Engineer: The target is a DUF3343 domain-containing protein from Clostridia, and the binder is a nanobody.

Target sequence: MSIRYNLYITFPSIHDVLAMEKALKSVRDTSIRFEIVPTPQSLTKSCSSCIKTDEQNKGAILEIARKTHIPVTGVYLMEDKFS

Starting design: EVQLQASGGGLVQAGGSLRLSCAASGRTSSINDMAWFRQAPGKEREFVTAIILKDGVKSYTDSVKGRFTISRDNAKNTVYLEMNSLKPEDTAVYYCATLNPKPGIISLFDKDYAYWGQGTQVTVSS

Computed backbone of the complex, before any changes:
């Protein structure tokens, strides 16, 4: 059984997380699945909430953040020991 | 303390291939990741690829997917970057780096990395 890794995107504030949620829901590509989750303790240098998604969505999410000027404080691939 | 030695750069024609190596020495038992970043003249340093050493999980920036392959030889404490179908825009100084010892994490942000190798120049001519 392979170890599951997920992509975690961290933001300066909850307002940025919610802005990113809105942006992701607005795109025509509805295949992007994501969750708002508590930020893992190893990544707690930012807002207490972050976005968790599949690594394959990394490019699309970063492009959306760039286009909408939503600030990102970190992008991490991390083992899913907490799901 | 960890030392990283990047090597294998050079001059190649567009469409060519190179293989970079990053050898780790010192307290290598604390390392569980290795990343490659690159910096082109006049540009900010950018994430290229990384690997988790324990389980082989990898991440690539979109512009290199399908052309670059990261791999590891844990017995030699060495990580390789095989670069195929090289383009002039791949011209950069390539750096390897490792996070401050953290299990099971890859970061795309250079500011998170604690140890850096000397760069190795890759030049791709048209």
């Amino acid at each position: 059984m392979s170890i599951r890794y997920n992509l975690y995107i961290t933001f300066p504030s909850i307002h940025d997380v919610l802005a990113m949620e809105k942006a992701l829901k607005s795109v025509r590509d509805t295949s992007i699945r994501f969750e708002i989750v508590p930020t893992p303790q190893s990544l707690t240098k930012s807002c207490s909430s972050c976005i968790k998604t599949d690594e394959q969505n990394k490019g699309a999410i970063l492009e959306i953040a760039r286009k909408t000027h939503i600030p990102v404080t970190g992008v991490y691939l991390m083992e899913d020991k907490f799901s | 303390e960890v030392q990283l030695q990047a090597s294998g750069g050079g001059l190649v024609q567009a469409g060519g291939s190179l293989r970079l190596s990053c050898a780790a020495s010192g307290r290598t038992s604390s390392i569980n990741d290795m990343a490659w970043f690159r910096q082109a003249p006049g540009k900010e340093r950018e994430f290229v690829t990384a690997i988790i050493l324990k389980d082989g999980v990898k991440s690539y920036t979109d512009s290199v997917k399908g052309r670059f392959t990261i791999s590891r030889d844990n017995a030699k404490n060495t990580v390789y970057l095989e670069m195929n179908s090289l383009k002039p825009e791949d011209t950069a100084v390539y750096y390897c780096a490792t996070l401050n010892p953290k299990p099971g994490i890859i970061s795309l942000f250079d500011k998170d990395y604690a140890y850096w190798g000397q760069g190795t120049q890759v030049t791709v001519s048209s």

Numbering each chain sequentially, how does the nanobody sit?

Analyst: The structures are computed, and every binding outcome is a prediction from a modelled interface, not a measurement. CDR3 runs along a target strand, with Ile106 and Leu108 making backbone hydrogen bonds to target Leu77 and Val75. Binder Phe109 covers target Val72 through Val75, while Ile105, Ser107 and Asp112 meet target Tyr76. From CDR2, Ile52, Asp55 and Val57 surround target Tyr5, and Ser59 reaches a target helix.

Engineer: What do the replacements S59Y and G104L do?

Analyst: Predicted binding is greatly reduced. Binder Ser59 hydrogen-bonds to target Glu55 and Lys58, whereas tyrosine only rests against Lys58 and Leu77. In CDR3, Leu104 merely grazes target Glu79, and binder Ile52 and Asp55 lose their hold on target Tyr5. Added bulk may unseat CDR2, though either replacement could be responsible. The starting design remains the running best.

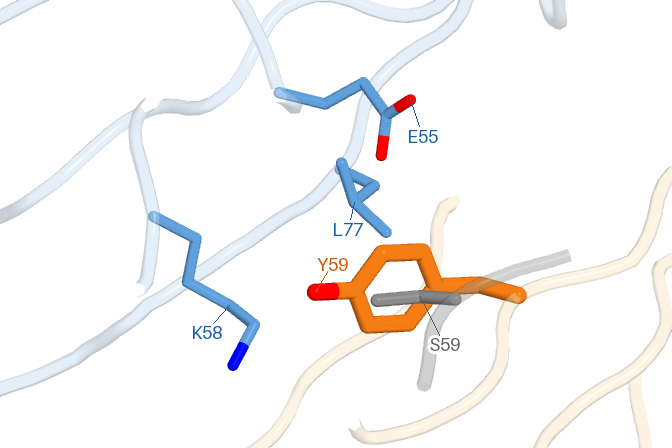
S59Y is shown near target Glu55, Lys58 and Leu77, with the old side chain gray, the new one orange and target residues blue. Each close-up shows one of several predicted models, with close polar atoms joined by dashes; a bond that most other predictions lack is treated as absent in the text.

Engineer: What about V57P with I105M?

Analyst: This mutant is more likely to bind, by the model, and becomes the running best. Proline keeps valine's contact with target Tyr5. Met105 trades isoleucine's contact with target Tyr76 for Leu43 and Met78, a nonpolar patch that a longer, flexible side chain plausibly reaches more easily.

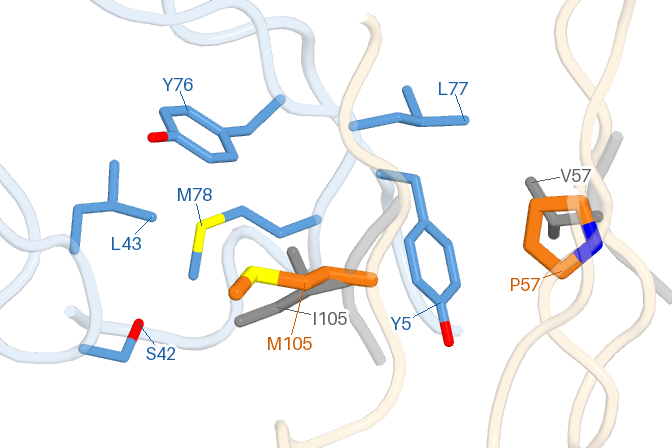
I105M and V57P appear with target Tyr5, Leu43, Tyr76 and Met78.

Engineer: Suppose that design takes S30T and P57V.

Analyst: Predicted binding is essentially unchanged, so neither is kept. CDR1 position 30 has no steady target contact either way, and valine meets target Tyr5 as proline does. A salt bridge appears between binder Lys54 and target Glu79 without evident benefit. Since restoring valine seems harmless, Met105 probably accounts for the previous gain.

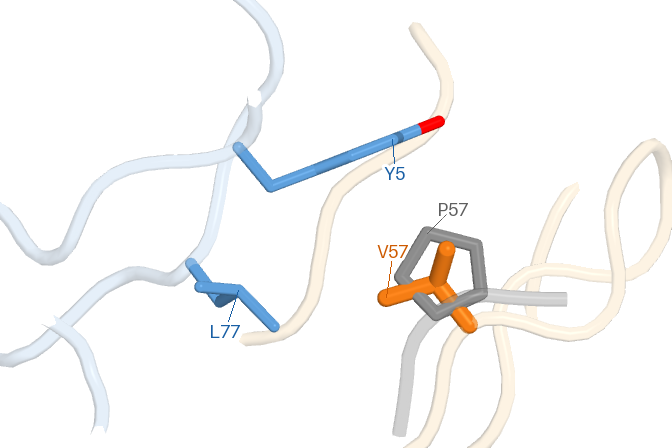
P57V is drawn beside target Tyr5 and Leu77.

Engineer: And P57R with K102T?

Analyst: The mutant is about as likely to bind as the running best, which stands. Arg57 retains target Tyr5, adds Leu77 and forms a salt bridge with Glu55, while binder Lys54 again pairs with target Glu79. CDR3 position 102 makes no lasting contact as either residue. The new charge pairs may only repay the cost of shedding water.

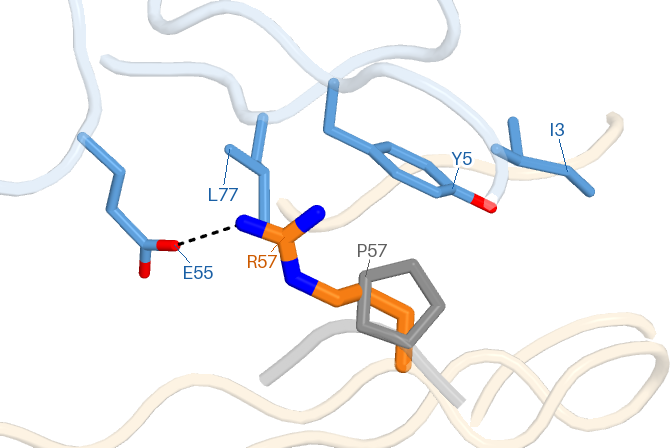
P57R is shown among target Tyr5, Glu55 and Leu77.

Engineer: How does I52L with M105Y compare?

Analyst: That pair is expected to reduce affinity and is dropped. Leu52 touches target Tyr5 as isoleucine does, and Tyr105 keeps methionine's partners, target Leu43 and Met78, while adding Tyr76. The contacts don't explain the decline.

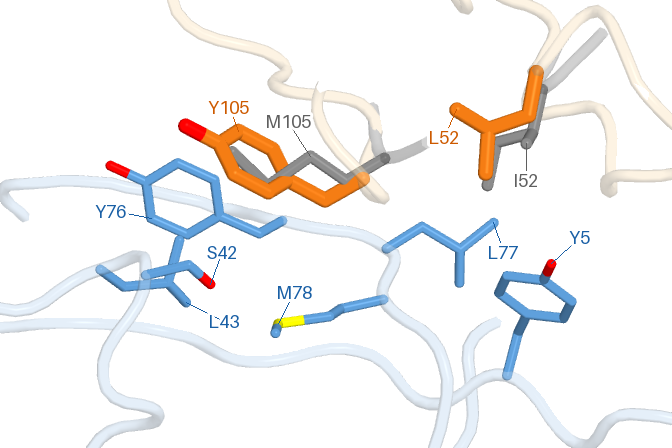
M105Y and I52L appear with target Tyr5, Leu43, Tyr76 and Met78.

Engineer: What happens with I52V and L108Y?

Analyst: Predicted binding is improved, and both join the running best. Tyr108 preserves leucine's backbone bond to target Val75 and its contacts with Val75 and Lys58, then spreads onto Leu7, Tyr76 and Leu77. The smaller Val52 only brushes target Tyr5. Binder Pro57 gains target Leu77, although binder Asp55 and Tyr60 lose their hydrogen bonds to target Tyr5 and Lys58. The ring's broader coverage is a plausible cause, but its effect isn't isolated.

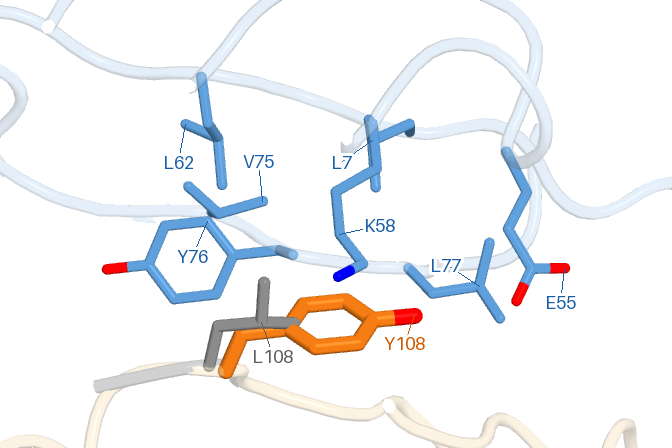
L108Y is drawn with target Leu7, Lys58, Val75, Tyr76 and Leu77.

Engineer: From there, what do P57F and P103N give?

Analyst: A mutant less likely to bind, by the model, so the running best holds. Phe57 adds target Glu55 to proline's Tyr5 and Leu77, and Asn103 meets target Leu43 and Tyr76 where proline just skims Ser42. However, the pose shifts: binder Met105 loses target Leu43 and Met78, and binder Tyr108 loses target Tyr76. Those losses seem to outweigh the gains, which include CDR2 bonds to target Tyr5 and Glu79.

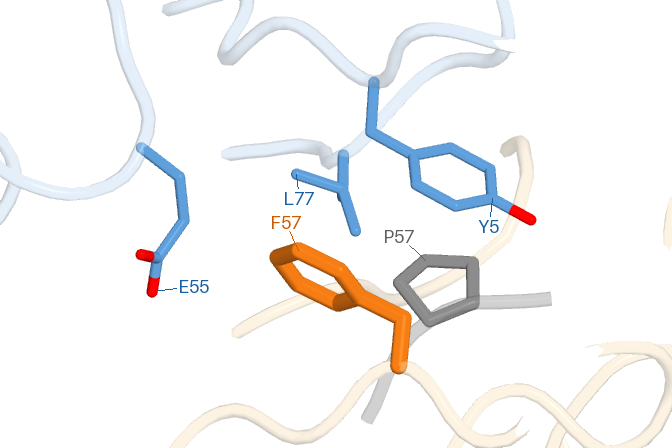
P57F is shown beside target Tyr5, Glu55 and Leu77.

Engineer: Take I106V, Y108K and F109W together.

Analyst: Predicted binding falls sharply, and none is kept. The model cannot place this mutant reliably, so there are no new contacts to read. The original residues all lie along the target strand spanning Val72 to Leu77. Lysine might be repelled by target Lys58, or tryptophan might be too large for phenylalanine's place.

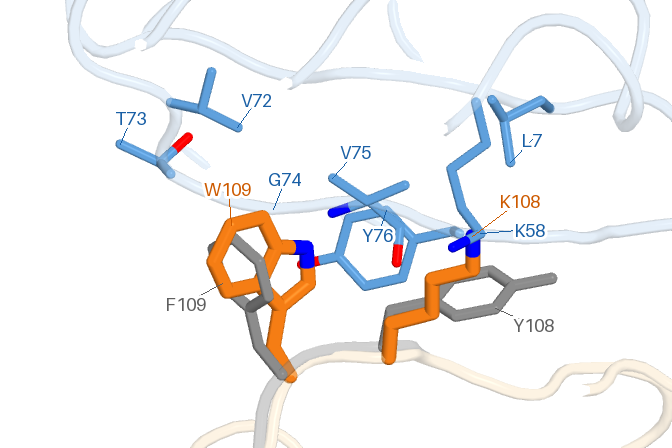
Y108K and F109W are laid onto the earlier design's pose, near target Lys58 and Val72 through Tyr76.

Engineer: What if I106V comes with Y108F instead?

Analyst: Expected affinity stays about level, and the running best is retained. Val106 keeps isoleucine's backbone bond and packing with target Leu77, and Phe108 reproduces tyrosine's contacts, suggesting the hydroxyl is dispensable. Binder Gly104 gains a backbone bond to target Glu79, and binder Val52 and Met105 pick up target Tyr5 and Tyr76. The previous collapse therefore probably involves Lys108, Trp109 or both.

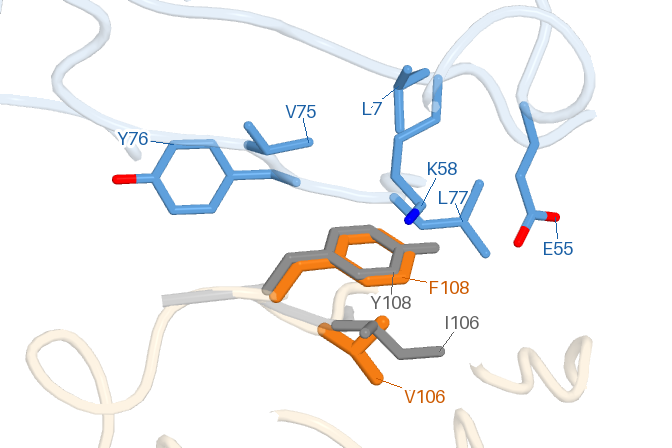
Y108F and I106V appear with target Leu7, Lys58, Val75, Tyr76 and Leu77.

Engineer: How about P57Y, I106M and S107R?

Analyst: Together they are expected to reduce affinity, and they go no further. Tyr57 keeps proline's partners and adds a hydrogen bond to target Glu55, Met106 still holds target Leu77, and Arg107 lies against target Tyr76 as serine does. CDR2 even gains contact with target Tyr5, so the contacts leave this loss unexplained.

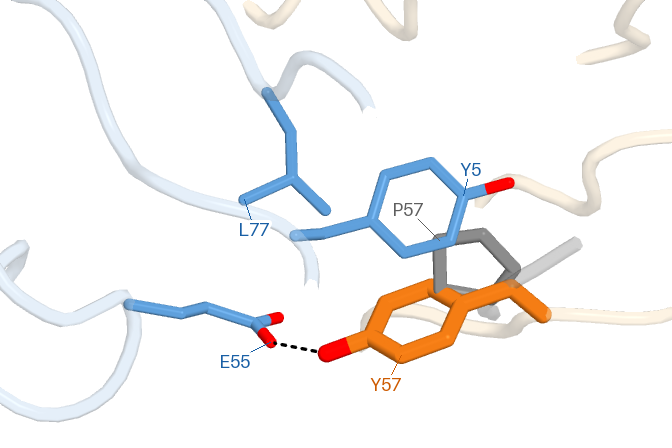
P57Y is drawn among target Tyr5, Glu55 and Leu77.

Engineer: And M105L, I106L and Y108F?

Analyst: Predicted binding is reduced, leaving the running best in place. Leu105 keeps target Met78 but misses Leu43, and binder Asp112 loses its hydrogen bond to target Tyr76. Positions 106 and 108 retain their contacts. Since Phe108 is tolerated alongside Val106, the leucines are likelier causes. Isoleucine and valine branch close to the backbone and favor strand geometry, which may matter at 106.

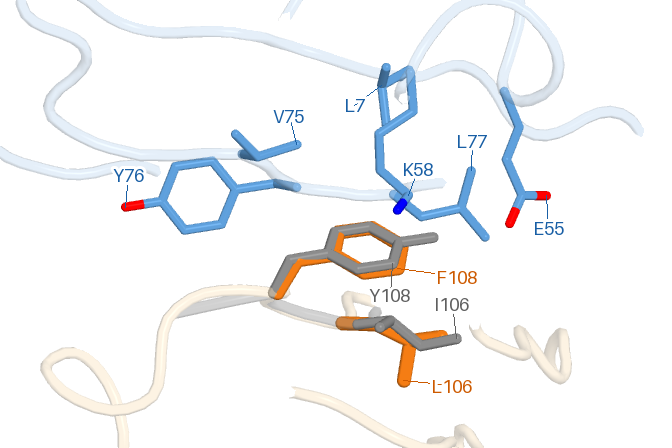
Y108F and I106L are shown with target Leu7, Lys58, Val75, Tyr76 and Leu77.

Engineer: What comes of I106H with D112V?

Analyst: The mutant is far less likely to bind, by the model, and is set aside. No dependable pose emerges. Histidine puts a polar ring where isoleucine lies against target Leu77, and valine cannot make aspartate's hydrogen bond to target Tyr76. Either could undermine CDR3's hold.

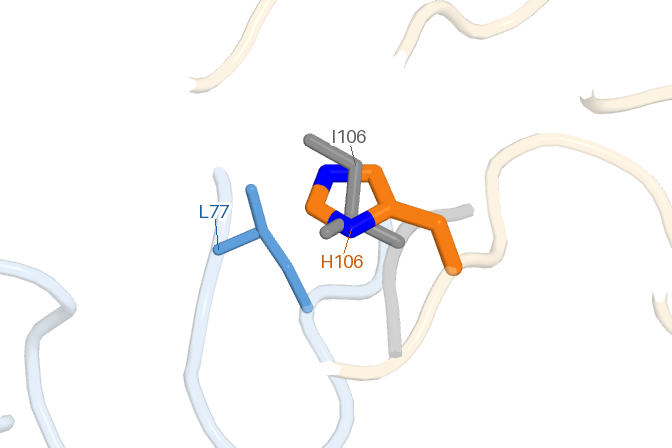
I106H appears beside target Leu77.

Engineer: What about F109E and D112E?

Analyst: Expected affinity drops, so neither is adopted. Glu112 preserves aspartate's hydrogen bond and packing with target Tyr76, which binder Met105 now also touches. Glu109, however, only grazes target Gly74 and Val75, where phenylalanine covers Val72 through Val75. Losing that broad nonpolar face is the likelier cause.

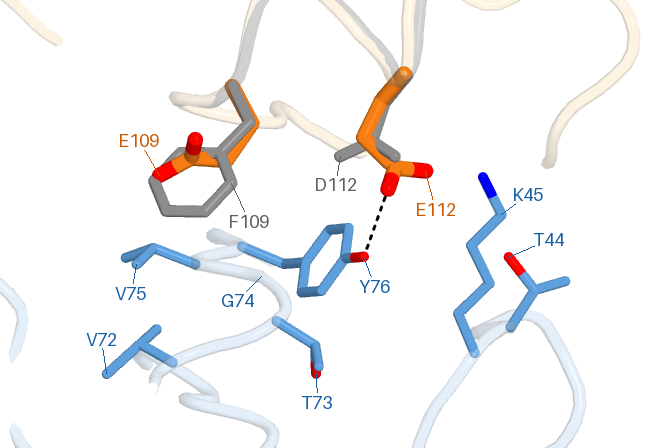
F109E and D112E are drawn with target Val72 through Tyr76.

Engineer: How do G104R and Y108E fare?

Analyst: Predicted binding is reduced, and the running best stays. Where glycine hardly reaches target Tyr5, Arg104 hydrogen-bonds to it and adds a salt bridge and backbone bond with Glu79. Glu108 keeps the backbone bond to target Val75 and forms a salt bridge with Lys58, but gives up Leu7, Tyr76 and Leu77. Binder Ser59 also loses its bond to target Glu55. Charge pairing apparently cannot make up for the ring's packing.

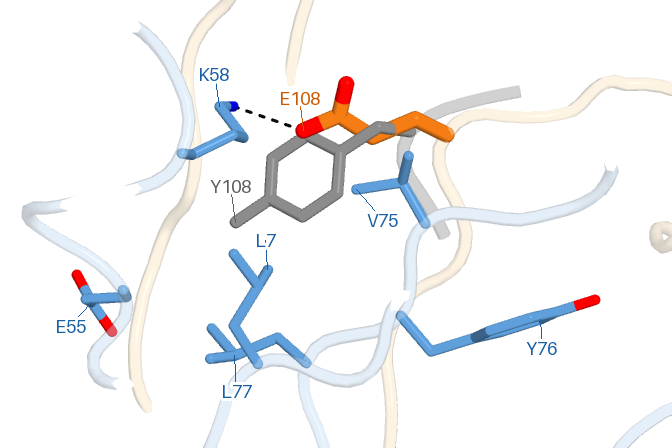
Y108E is shown with target Leu7, Lys58, Val75, Tyr76 and Leu77.

Engineer: Suppose I106K accompanies Y108F.

Analyst: This is expected to reduce affinity greatly, and it is discarded. The model finds no trustworthy arrangement for the complex. Phe108 is compatible with Val106, so suspicion falls on Lys106, which brings a charge to isoleucine's nonpolar contact with target Leu77.

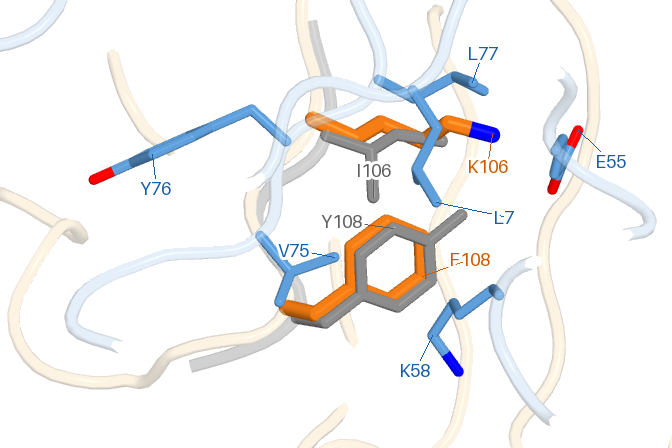
Y108F and I106K appear with target Lys58, Val75, Tyr76 and Leu77.

Engineer: What do P101T, P103D and G104N do?

Analyst: They are expected to enhance affinity, and this mutant becomes the running best. Position 101 makes no steady contact before or after. Unlike proline, Asp103 hydrogen-bonds to target Ser42 and rests against Met78. Asn104 goes beyond glycine's faint touch, meeting target Tyr5 and bonding to Glu79 through both backbone and side chain. Binder Val52 and Met105 gain target Tyr5 and Tyr76, while binder Tyr108 loses target Leu77. Extending the strand pairing may help, though no single replacement can be credited.

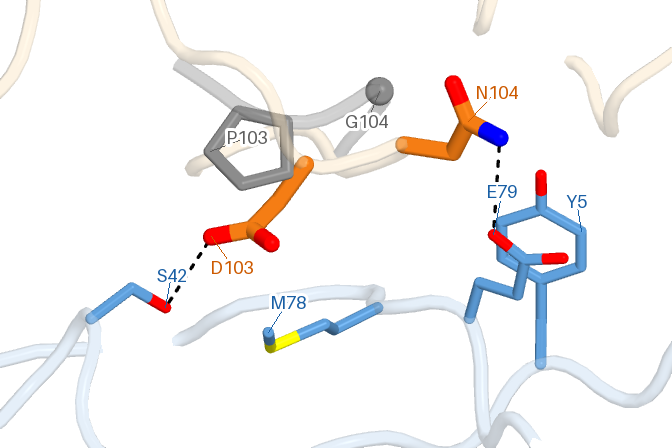
G104N and P103D are drawn with target Tyr5, Ser42, Met78 and Glu79.

Engineer: Which design is best overall?

Analyst: That one, carrying I52V, V57P, P101T, P103D, G104N, I105M and L108Y. Its interface is confidently modelled, and predicted binding is greatly improved over the start.

Final design: EVQLQASGGGLVQAGGSLRLSCAASGRTSSINDMAWFRQAPGKEREFVTAIVLKDGPKSYTDSVKGRFTISRDNAKNTVYLEMNSLKPEDTAVYYCATLNTKDNMISYFDKDYAYWGQGTQVTVSS

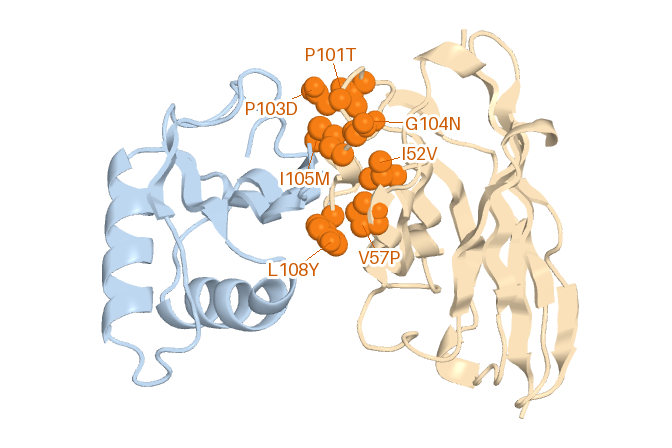
The whole final complex shows the target pale blue and the binder pale orange, with side chains that differ from the start as orange spheres.

Engineer: So what does this target want from a binder?

Analyst: The predictions favor a CDR3 whose backbone at 104, 106 and 108 pairs with target Glu79, Leu77 and Val75. Along it, they favor isoleucine or valine at 106, tyrosine or phenylalanine at 108, phenylalanine at 109, and methionine at 105 for target Leu43 and Met78. Polar groups suit the margins: binder Asp103 for target Ser42, Asn104 for Glu79, Asp112 for Tyr76 and Ser59 for Glu55. Compact nonpolar residues at 52 and 57 suffice against target Tyr5.

The predictions argue against charge at 106, 108 or 109 and, more tentatively, aromatic rings at 57, 59 or 105, although each of these comes with other replacements. Extra contacts or salt bridges alone do not reliably improve predicted binding, especially when nonpolar packing along the strand is lost.